User: What is the target, and where does the binder sit on it? Here are the sequences.

Target: MGEVGEEERSRLRDCYHHSLQKATDTKLRTVAFPCISTGIYGYPPEQAVHVALETVRKYLDEHHEKLDRVIFCVFLPTDKELYLKNLPLYFPSGESTHTHLNSSCFLVGE

Starting binder: QVQLQESGGGLVQAGDSLRLSCAASGRIDSSYVMGWFRQAPGKEREFVAASLLGTTYADSVKGRFTISRNNAKNTVYLQMNSLKPEDTAVYYCVAGDYSSMYLPDEEESYDYWGQGTQVTVSS

Expert: The target is a macro domain-containing protein from Clupeocephala, possibly just one domain of it. The binder, a 123-residue nanobody, sits on a mostly helical surface. Its CDR2 lies against target Pro88, Leu89 and Tyr90, while its CDR3 reaches target Glu46, Glu54, Glu81, Leu82 and Lys85. Numbering runs sequentially along each chain and follows no antibody scheme. All structures and outcomes here are computed predictions, unconfirmed by experiment.

User: What does S30D+Y98H do to the starting binder?

Expert: It comes out ahead in the prediction and becomes the baseline. In CDR3, His98 keeps the contact and hydrogen bond that tyrosine makes with target Glu54, and adds a backbone hydrogen bond to target His50 and contact with target Tyr90. Position 30 in CDR1 has no steady contact as serine or aspartate. A better fit of the smaller ring is the likelier explanation, though neither mutation is tested alone.

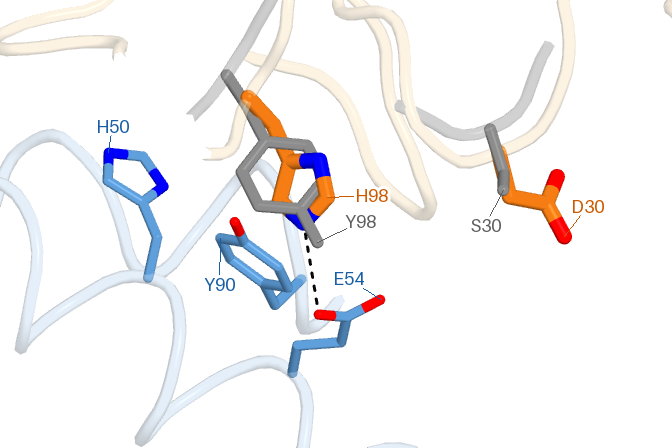
Y98H and S30D with target His50, Glu54 and Tyr90, showing old side chains in gray, new ones in orange and target residues in blue. The close-ups each come from a single predicted structure, whose polar contacts are dashed; the text follows the consensus of the predictions, so the two can differ.

User: How does D105Y fare?

Expert: This mutant falls far behind the baseline. Asp105 in CDR3 forms a salt bridge with target Lys85, and with tyrosine there the binder cannot be placed reliably. A bulky neutral ring is probably a poor substitute for the negative charge.

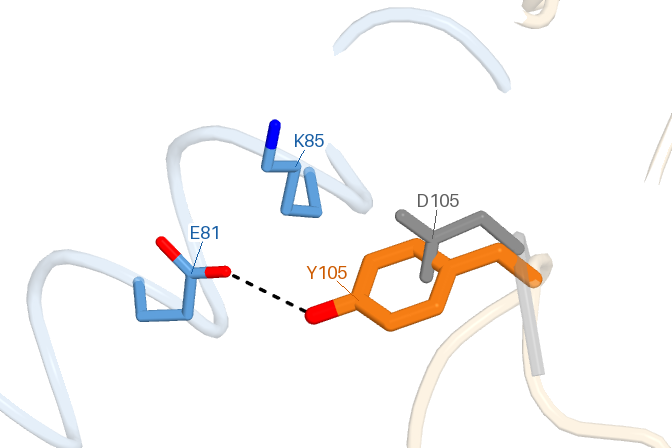
D105Y beside target Glu81 and Lys85.

User: What about A50G+L52F in CDR2?

Expert: The prediction puts it far behind. In the baseline, binder Ala50 grazes target Leu89, and binder Leu52 nestles against target Leu89 and Tyr90. The mutant has no dependable placement. Phenylalanine may crowd this hydrophobic patch, or glycine may loosen the supporting strand.

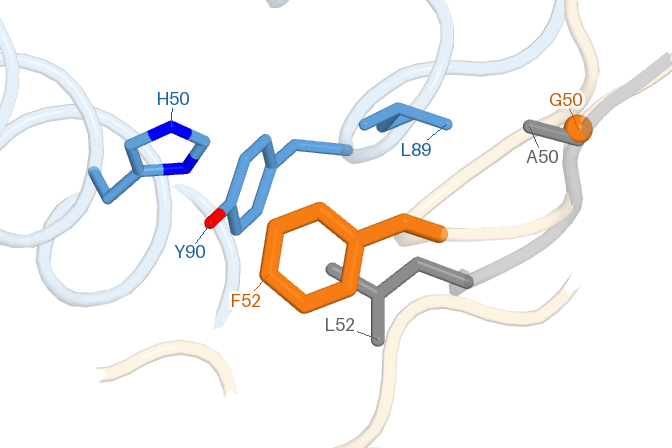
L52F and A50G, overlaid on the earlier pose, with target His50, Leu89 and Tyr90.

User: And S99V?

Expert: It comes out behind, so serine stays. Ser99 in CDR3 only brushes target Arg9 and Gln47. Valine rests more fully against that arginine, but binder Thr56 loses contact with target Leu89, suggesting that a local gain disturbs the fit elsewhere.

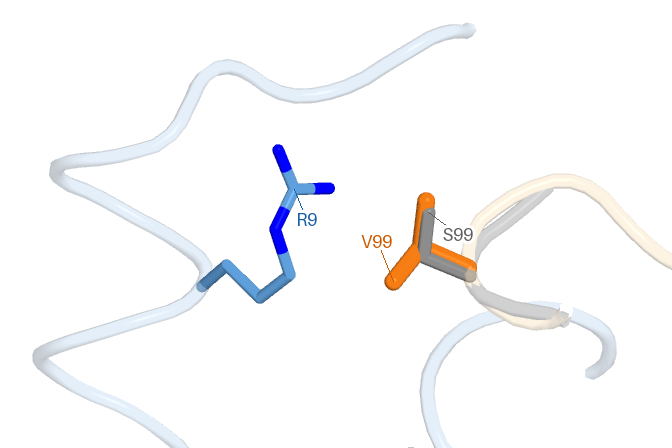
S99V next to target Arg9.

User: What happens with L53Q+D105Y?

Expert: The pair lands far behind. Leu53 in CDR2 lies against target Arg57 and Tyr90, and its backbone hydrogen bonds to that of target Leu89. The mutant's position is too uncertain to read contacts from. Since D105Y alone already falls far behind, this says little about glutamine.

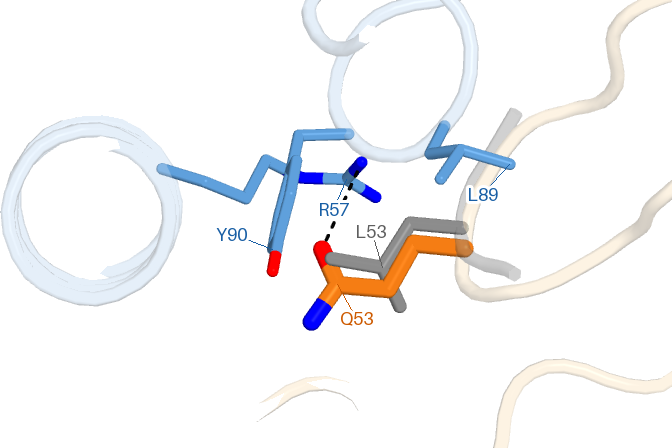
L53Q among target Arg57, Leu89 and Tyr90.

User: How about G54S+P104L?

Expert: This one also finishes far behind, with no reliable placement. Binder Gly54 makes a backbone hydrogen bond with target Leu89, and binder Pro104 sits against target Lys85 and Leu89. Losing proline's rigidity could unsettle CDR3, or serine's hydroxyl could suit the nonpolar surroundings of CDR2 poorly.

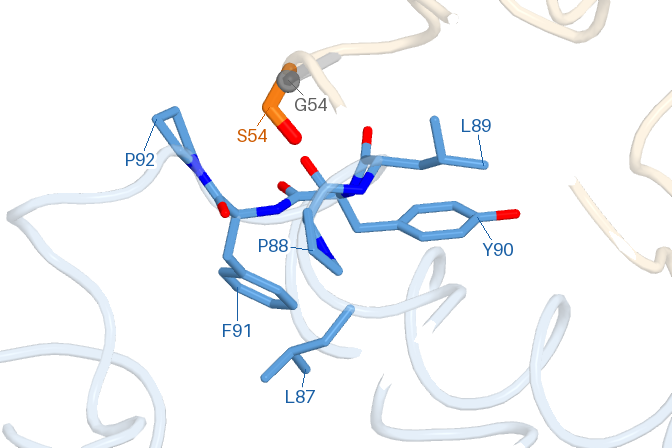
G54S, overlaid on the earlier pose, with target Leu87 through Pro92.

User: What does L53Y+P104K give?

Expert: It comes out behind in the prediction. Binder Tyr53 preserves leucine's contacts, but binder Lys104 only skims target Lys85, Asn86 and Leu89. Binder Thr56 leaves target Pro88, and binder His98 and Met101 lose their backbone hydrogen bonds to target His50. The lysine is the likelier cause, as it puts a flexible positive side chain near another positive charge.

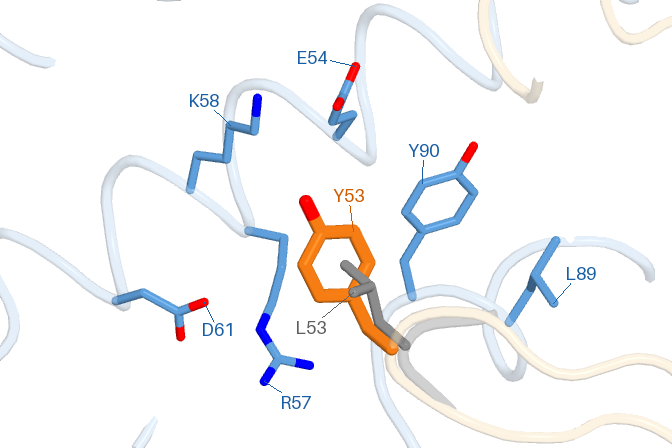
L53Y with nearby target residues including Arg57, Leu89 and Tyr90.

User: And G54A alone?

Expert: Alanine comes out ahead and joins the baseline. Binder Ala54 keeps the backbone hydrogen bond with target Leu89 and now also touches target Tyr90, Phe91 and Pro92, so its methyl group appears to fill a small nonpolar space. Elsewhere, binder Asp30 gains a salt bridge with target Lys58, while packing is lost between binder Thr56 and target Leu89 and between binder Met101 and target His50.

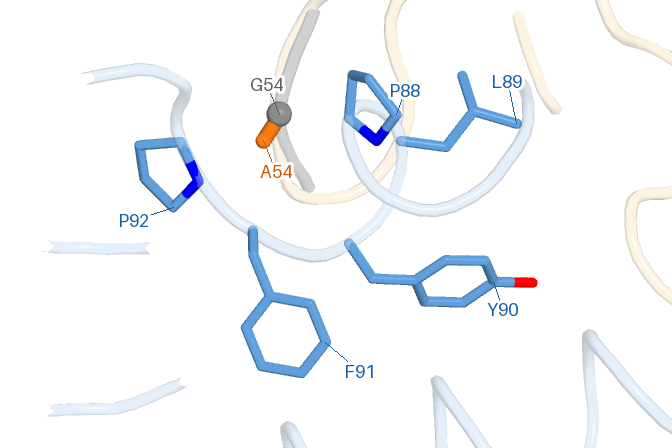
G54A alongside target Pro88 through Pro92.

User: What is the effect of A50I+H98N?

Expert: The mutant ends up behind the new baseline. Binder Ile50 makes fuller contact with target Leu89. Binder Asn98 hydrogen bonds to target Tyr90, but gives up histidine's bonds to target His50 and Glu54. Although binder Pro104 gains contact with target Asn86, the binder loses its Asp30 salt bridge, its Thr55 backbone bond to target Pro88 and its Leu103 contact with target Glu81. Those losses plausibly outweigh the gains, and either mutation could be responsible.

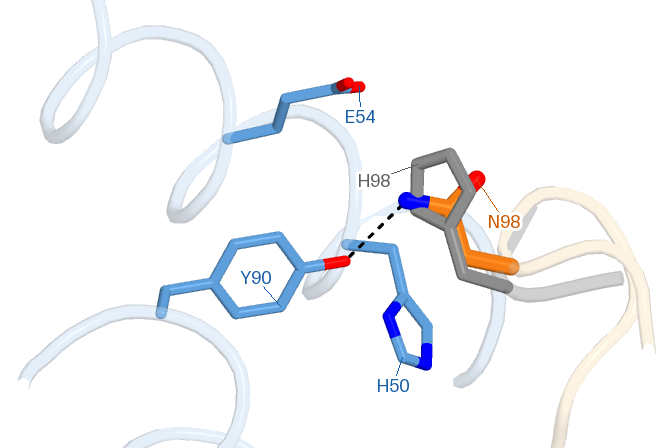
H98N with target His50, Glu54 and Tyr90.

User: How does T56P do?

Expert: It drops far behind. Thr56 in CDR2 leans on target Pro88, and with proline the prediction finds no convincing arrangement. Proline restricts the backbone and lacks an amide hydrogen, so it may distort the adjacent stretch that hydrogen bonds to the target.

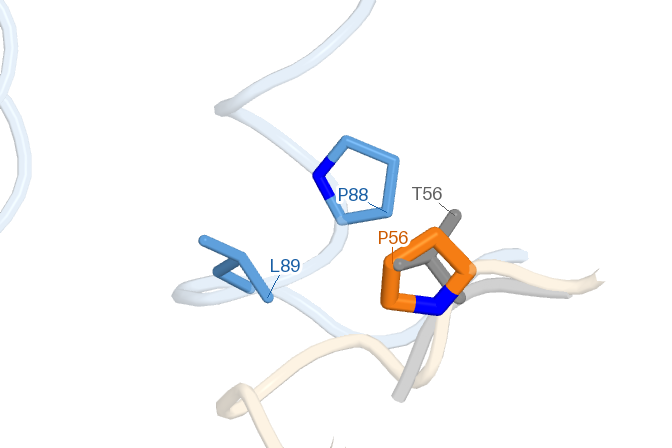
T56P, overlaid on the earlier pose, with target Pro88 and Leu89.

User: What about L52R+L53V?

Expert: That combination comes out far behind. Both binder leucines normally cover target Tyr90, with Leu52 also against target Leu89 and Leu53 against target Arg57. The mutant cannot be positioned with confidence. Arginine may bury a charge in a hydrophobic patch, and the shorter valine may lack the necessary reach.

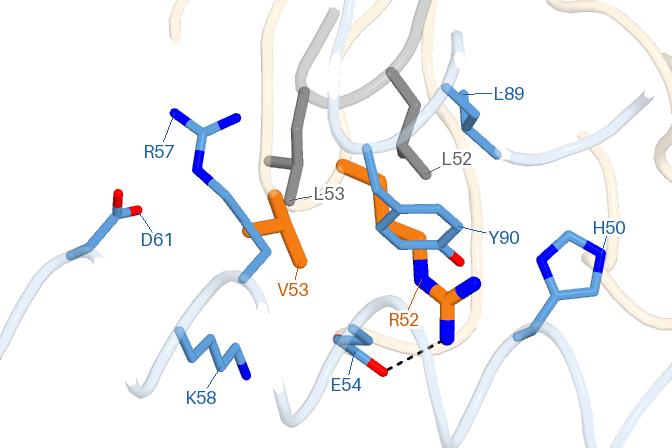
L53V and L52R with target residues including Arg57, Leu89 and Tyr90.

User: And T55N+L103F?

Expert: It trails far behind, and the baseline stands. Binder Thr55 shares a backbone hydrogen bond with target Pro88, and binder Leu103 rests against target Glu81, Leu82 and Lys85. Asparagine changes backbone preferences and phenylalanine adds bulk, but without a trustworthy placement the contacts cannot say which matters.

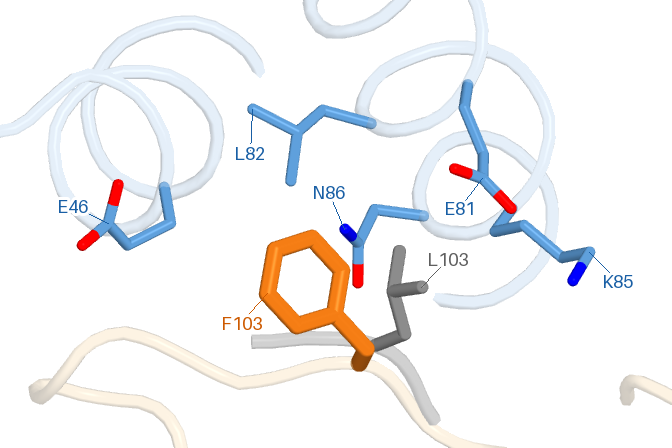
L103F, overlaid on the earlier pose, with target Glu46, Glu81, Leu82, Lys85 and Asn86.

User: What happens with L53F+L103F?

Expert: This mutant comes out ahead, and both mutations carry forward. Binder Phe53 retains leucine's contacts and extends to target Glu54 and Lys58, whose side-chain carbons can offer a surface for a ring. Binder Phe103 meets the same partners as leucine, and binder Ser100 gains contact with target Gln47. Neither mutation can take sole credit. Because Phe103 is accommodated here, T55N becomes the stronger suspect in the previous mutant.

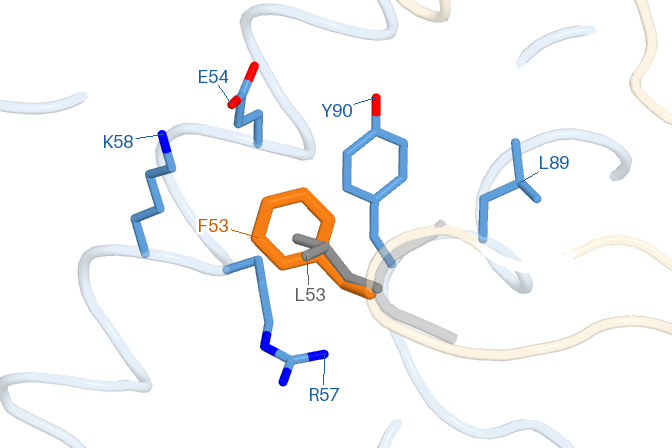
L53F with target Glu54, Arg57, Lys58, Leu89 and Tyr90.

User: How does A54T+M101F compare?

Expert: The prediction leaves it far behind, with its placement unresolved. Binder Ala54 fits against target Tyr90, Phe91 and Pro92, and Met101 in CDR3 makes a backbone hydrogen bond to target His50. Branched threonine may be too large for alanine's space, or a rigid ring may not fit where flexible methionine does.

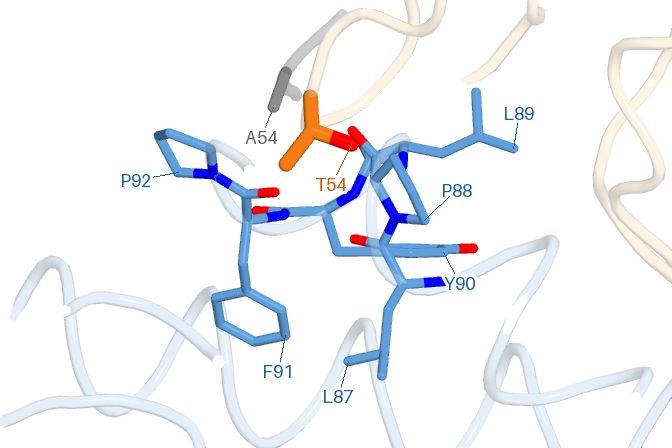
A54T, overlaid on the earlier pose, with target Leu87 through Pro92.

User: What about S99I+S100G?

Expert: It comes out far behind as well. Binder Ser99 lightly touches target Glu46, Gln47 and His50, and binder Ser100 rests on that glutamine. No credible arrangement emerges for the mutant. Isoleucine may suit this polar edge poorly, and glycine may make CDR3 too flexible.

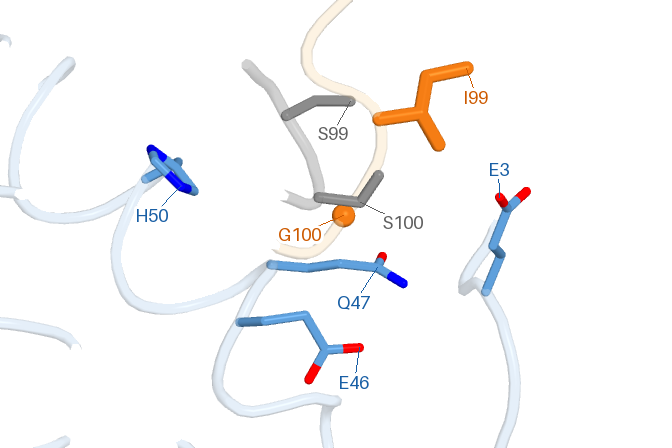
S100G and S99I, overlaid on the earlier pose, with target Glu3, Glu46, Gln47 and His50.

User: And A54G+M101Y?

Expert: This pair falls far behind. Binder Gly54 keeps the backbone bond to target Leu89 but loses alanine's contacts with target Tyr90, Phe91 and Pro92. Binder Tyr101 touches target Glu46 and lacks methionine's backbone bond to target His50. Binder Thr56 regains target Leu89, while binder Phe53 loses target Glu54. Undoing G54A probably explains part of the drop, and tyrosine may add to it.

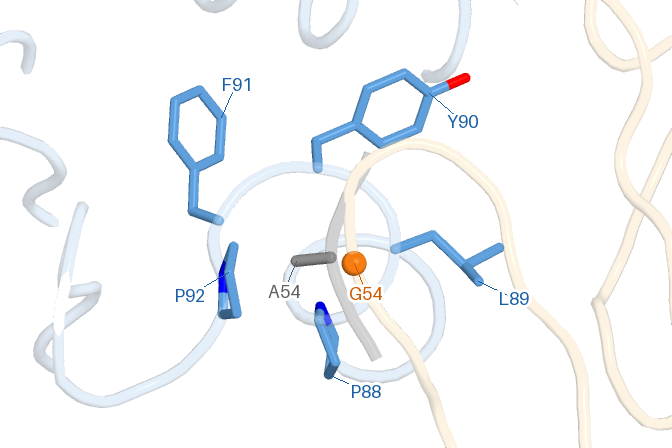
A54G beside target Pro88 through Pro92.

User: What does F53E+F103H do?

Expert: It finishes far behind in the prediction. Binder Phe53 spans target Glu54, Arg57, Lys58 and Tyr90, and binder Phe103 covers target Glu81, Leu82 and Lys85. With polar replacements, the binder has no well-defined position. Glutamate might seem a match for the nearby arginine and lysine, but nonpolar coverage may matter more at one or both sites.

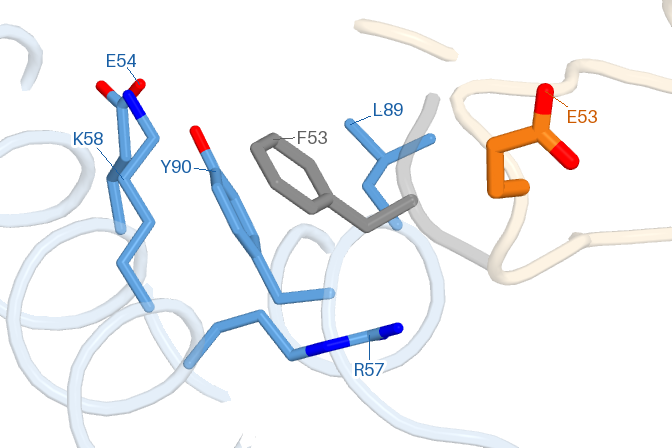
F53E, overlaid on the earlier pose, with target Glu54, Arg57, Lys58, Leu89 and Tyr90.

User: How about S99H?

Expert: Histidine comes out behind. In place of serine's glancing contacts, binder His99 lies against target Arg9 and hydrogen bonds to target Glu54, while binder Ser100 loses target Gln47. The contacts do not clearly explain the result. As with valine, a larger side chain here may cost some fit elsewhere.

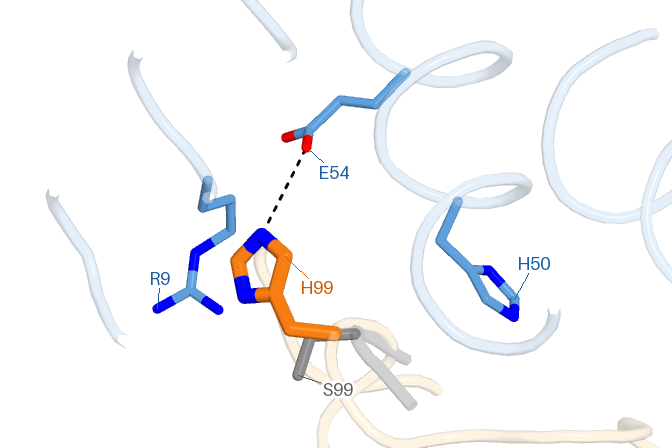
S99H with target Arg9, His50 and Glu54.

User: And A50T?

Expert: It ends far behind the baseline. Binder Ala50 only just reaches target Leu89, yet threonine leaves the binder without a reliable placement. So faint a contact hardly accounts for that, though a branched polar side chain might disturb the base of CDR2.

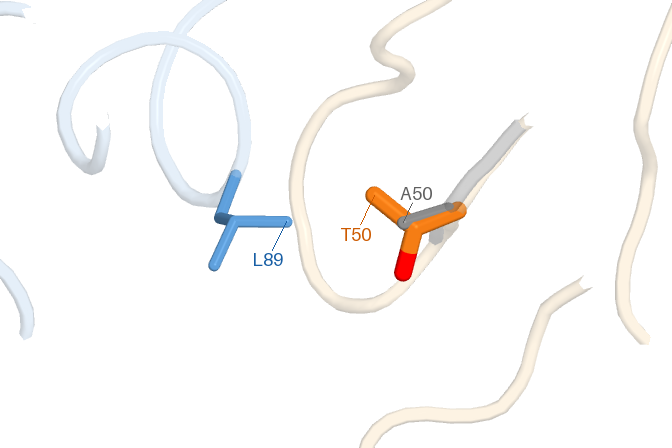
A50T, overlaid on the earlier pose, with target Leu89.

User: Which design is best overall?

Expert: The one carrying S30D+L53F+G54A+Y98H+L103F. It comes out far ahead of the starting binder in the prediction, and its interface is modelled with moderate confidence.

Final binder: QVQLQESGGGLVQAGDSLRLSCAASGRIDDSYVMGWFRQAPGKEREFVAASLFATTYADSVKGRFTISRNNAKNTVYLQMNSLKPEDTAVYYCVAGDHSSMYFPDEEESYDYWGQGTQVTVSS

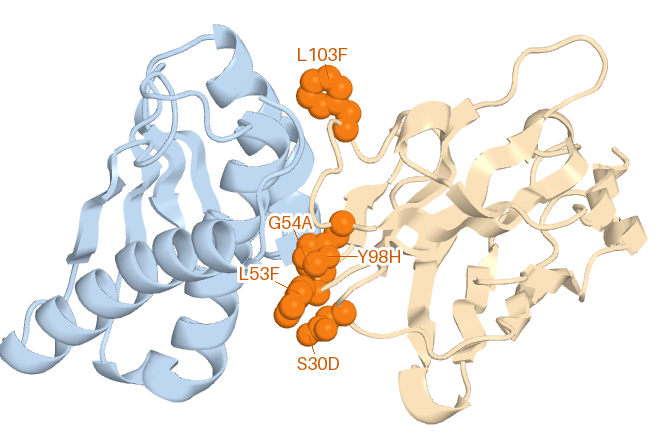
The whole final complex, with the target in pale blue, the binder in pale orange and side chains that differ from the start as orange spheres.

User: What does this target want from a binder?

Expert: The predictions favor a hydrophobic cover over target Leu89 and Tyr90, supplied by binder Val33, Leu52, Phe53, Ala54 and Pro104, with backbone hydrogen bonds from binder positions 53 to 55 to target Pro88 and Leu89. Binder position 53 accommodates a large nonpolar ring, while position 54 does best with a methyl group.

In CDR3, they favor histidine at 98 for hydrogen bonding to target His50 and Glu54, a small serine at 99, a hydrophobic side chain at 103 and aspartate at 105 opposite target Lys85. Binder Asp30 pairs with target Lys58 but also sits near the like charge of target Glu54, so its own value is uncertain.

Single mutations in the binder argue against threonine at 50, proline at 56, valine or histidine at 99 and tyrosine at 105. Paired mutations suggest, less firmly, avoiding charges at 52, 53 and 104, asparagine at 55 and aromatic rings at 101. The predictions favor added contact where the backbone hydrogen bonds and the salt bridge to target Lys85 stay in place, and even then a larger side chain can come out behind.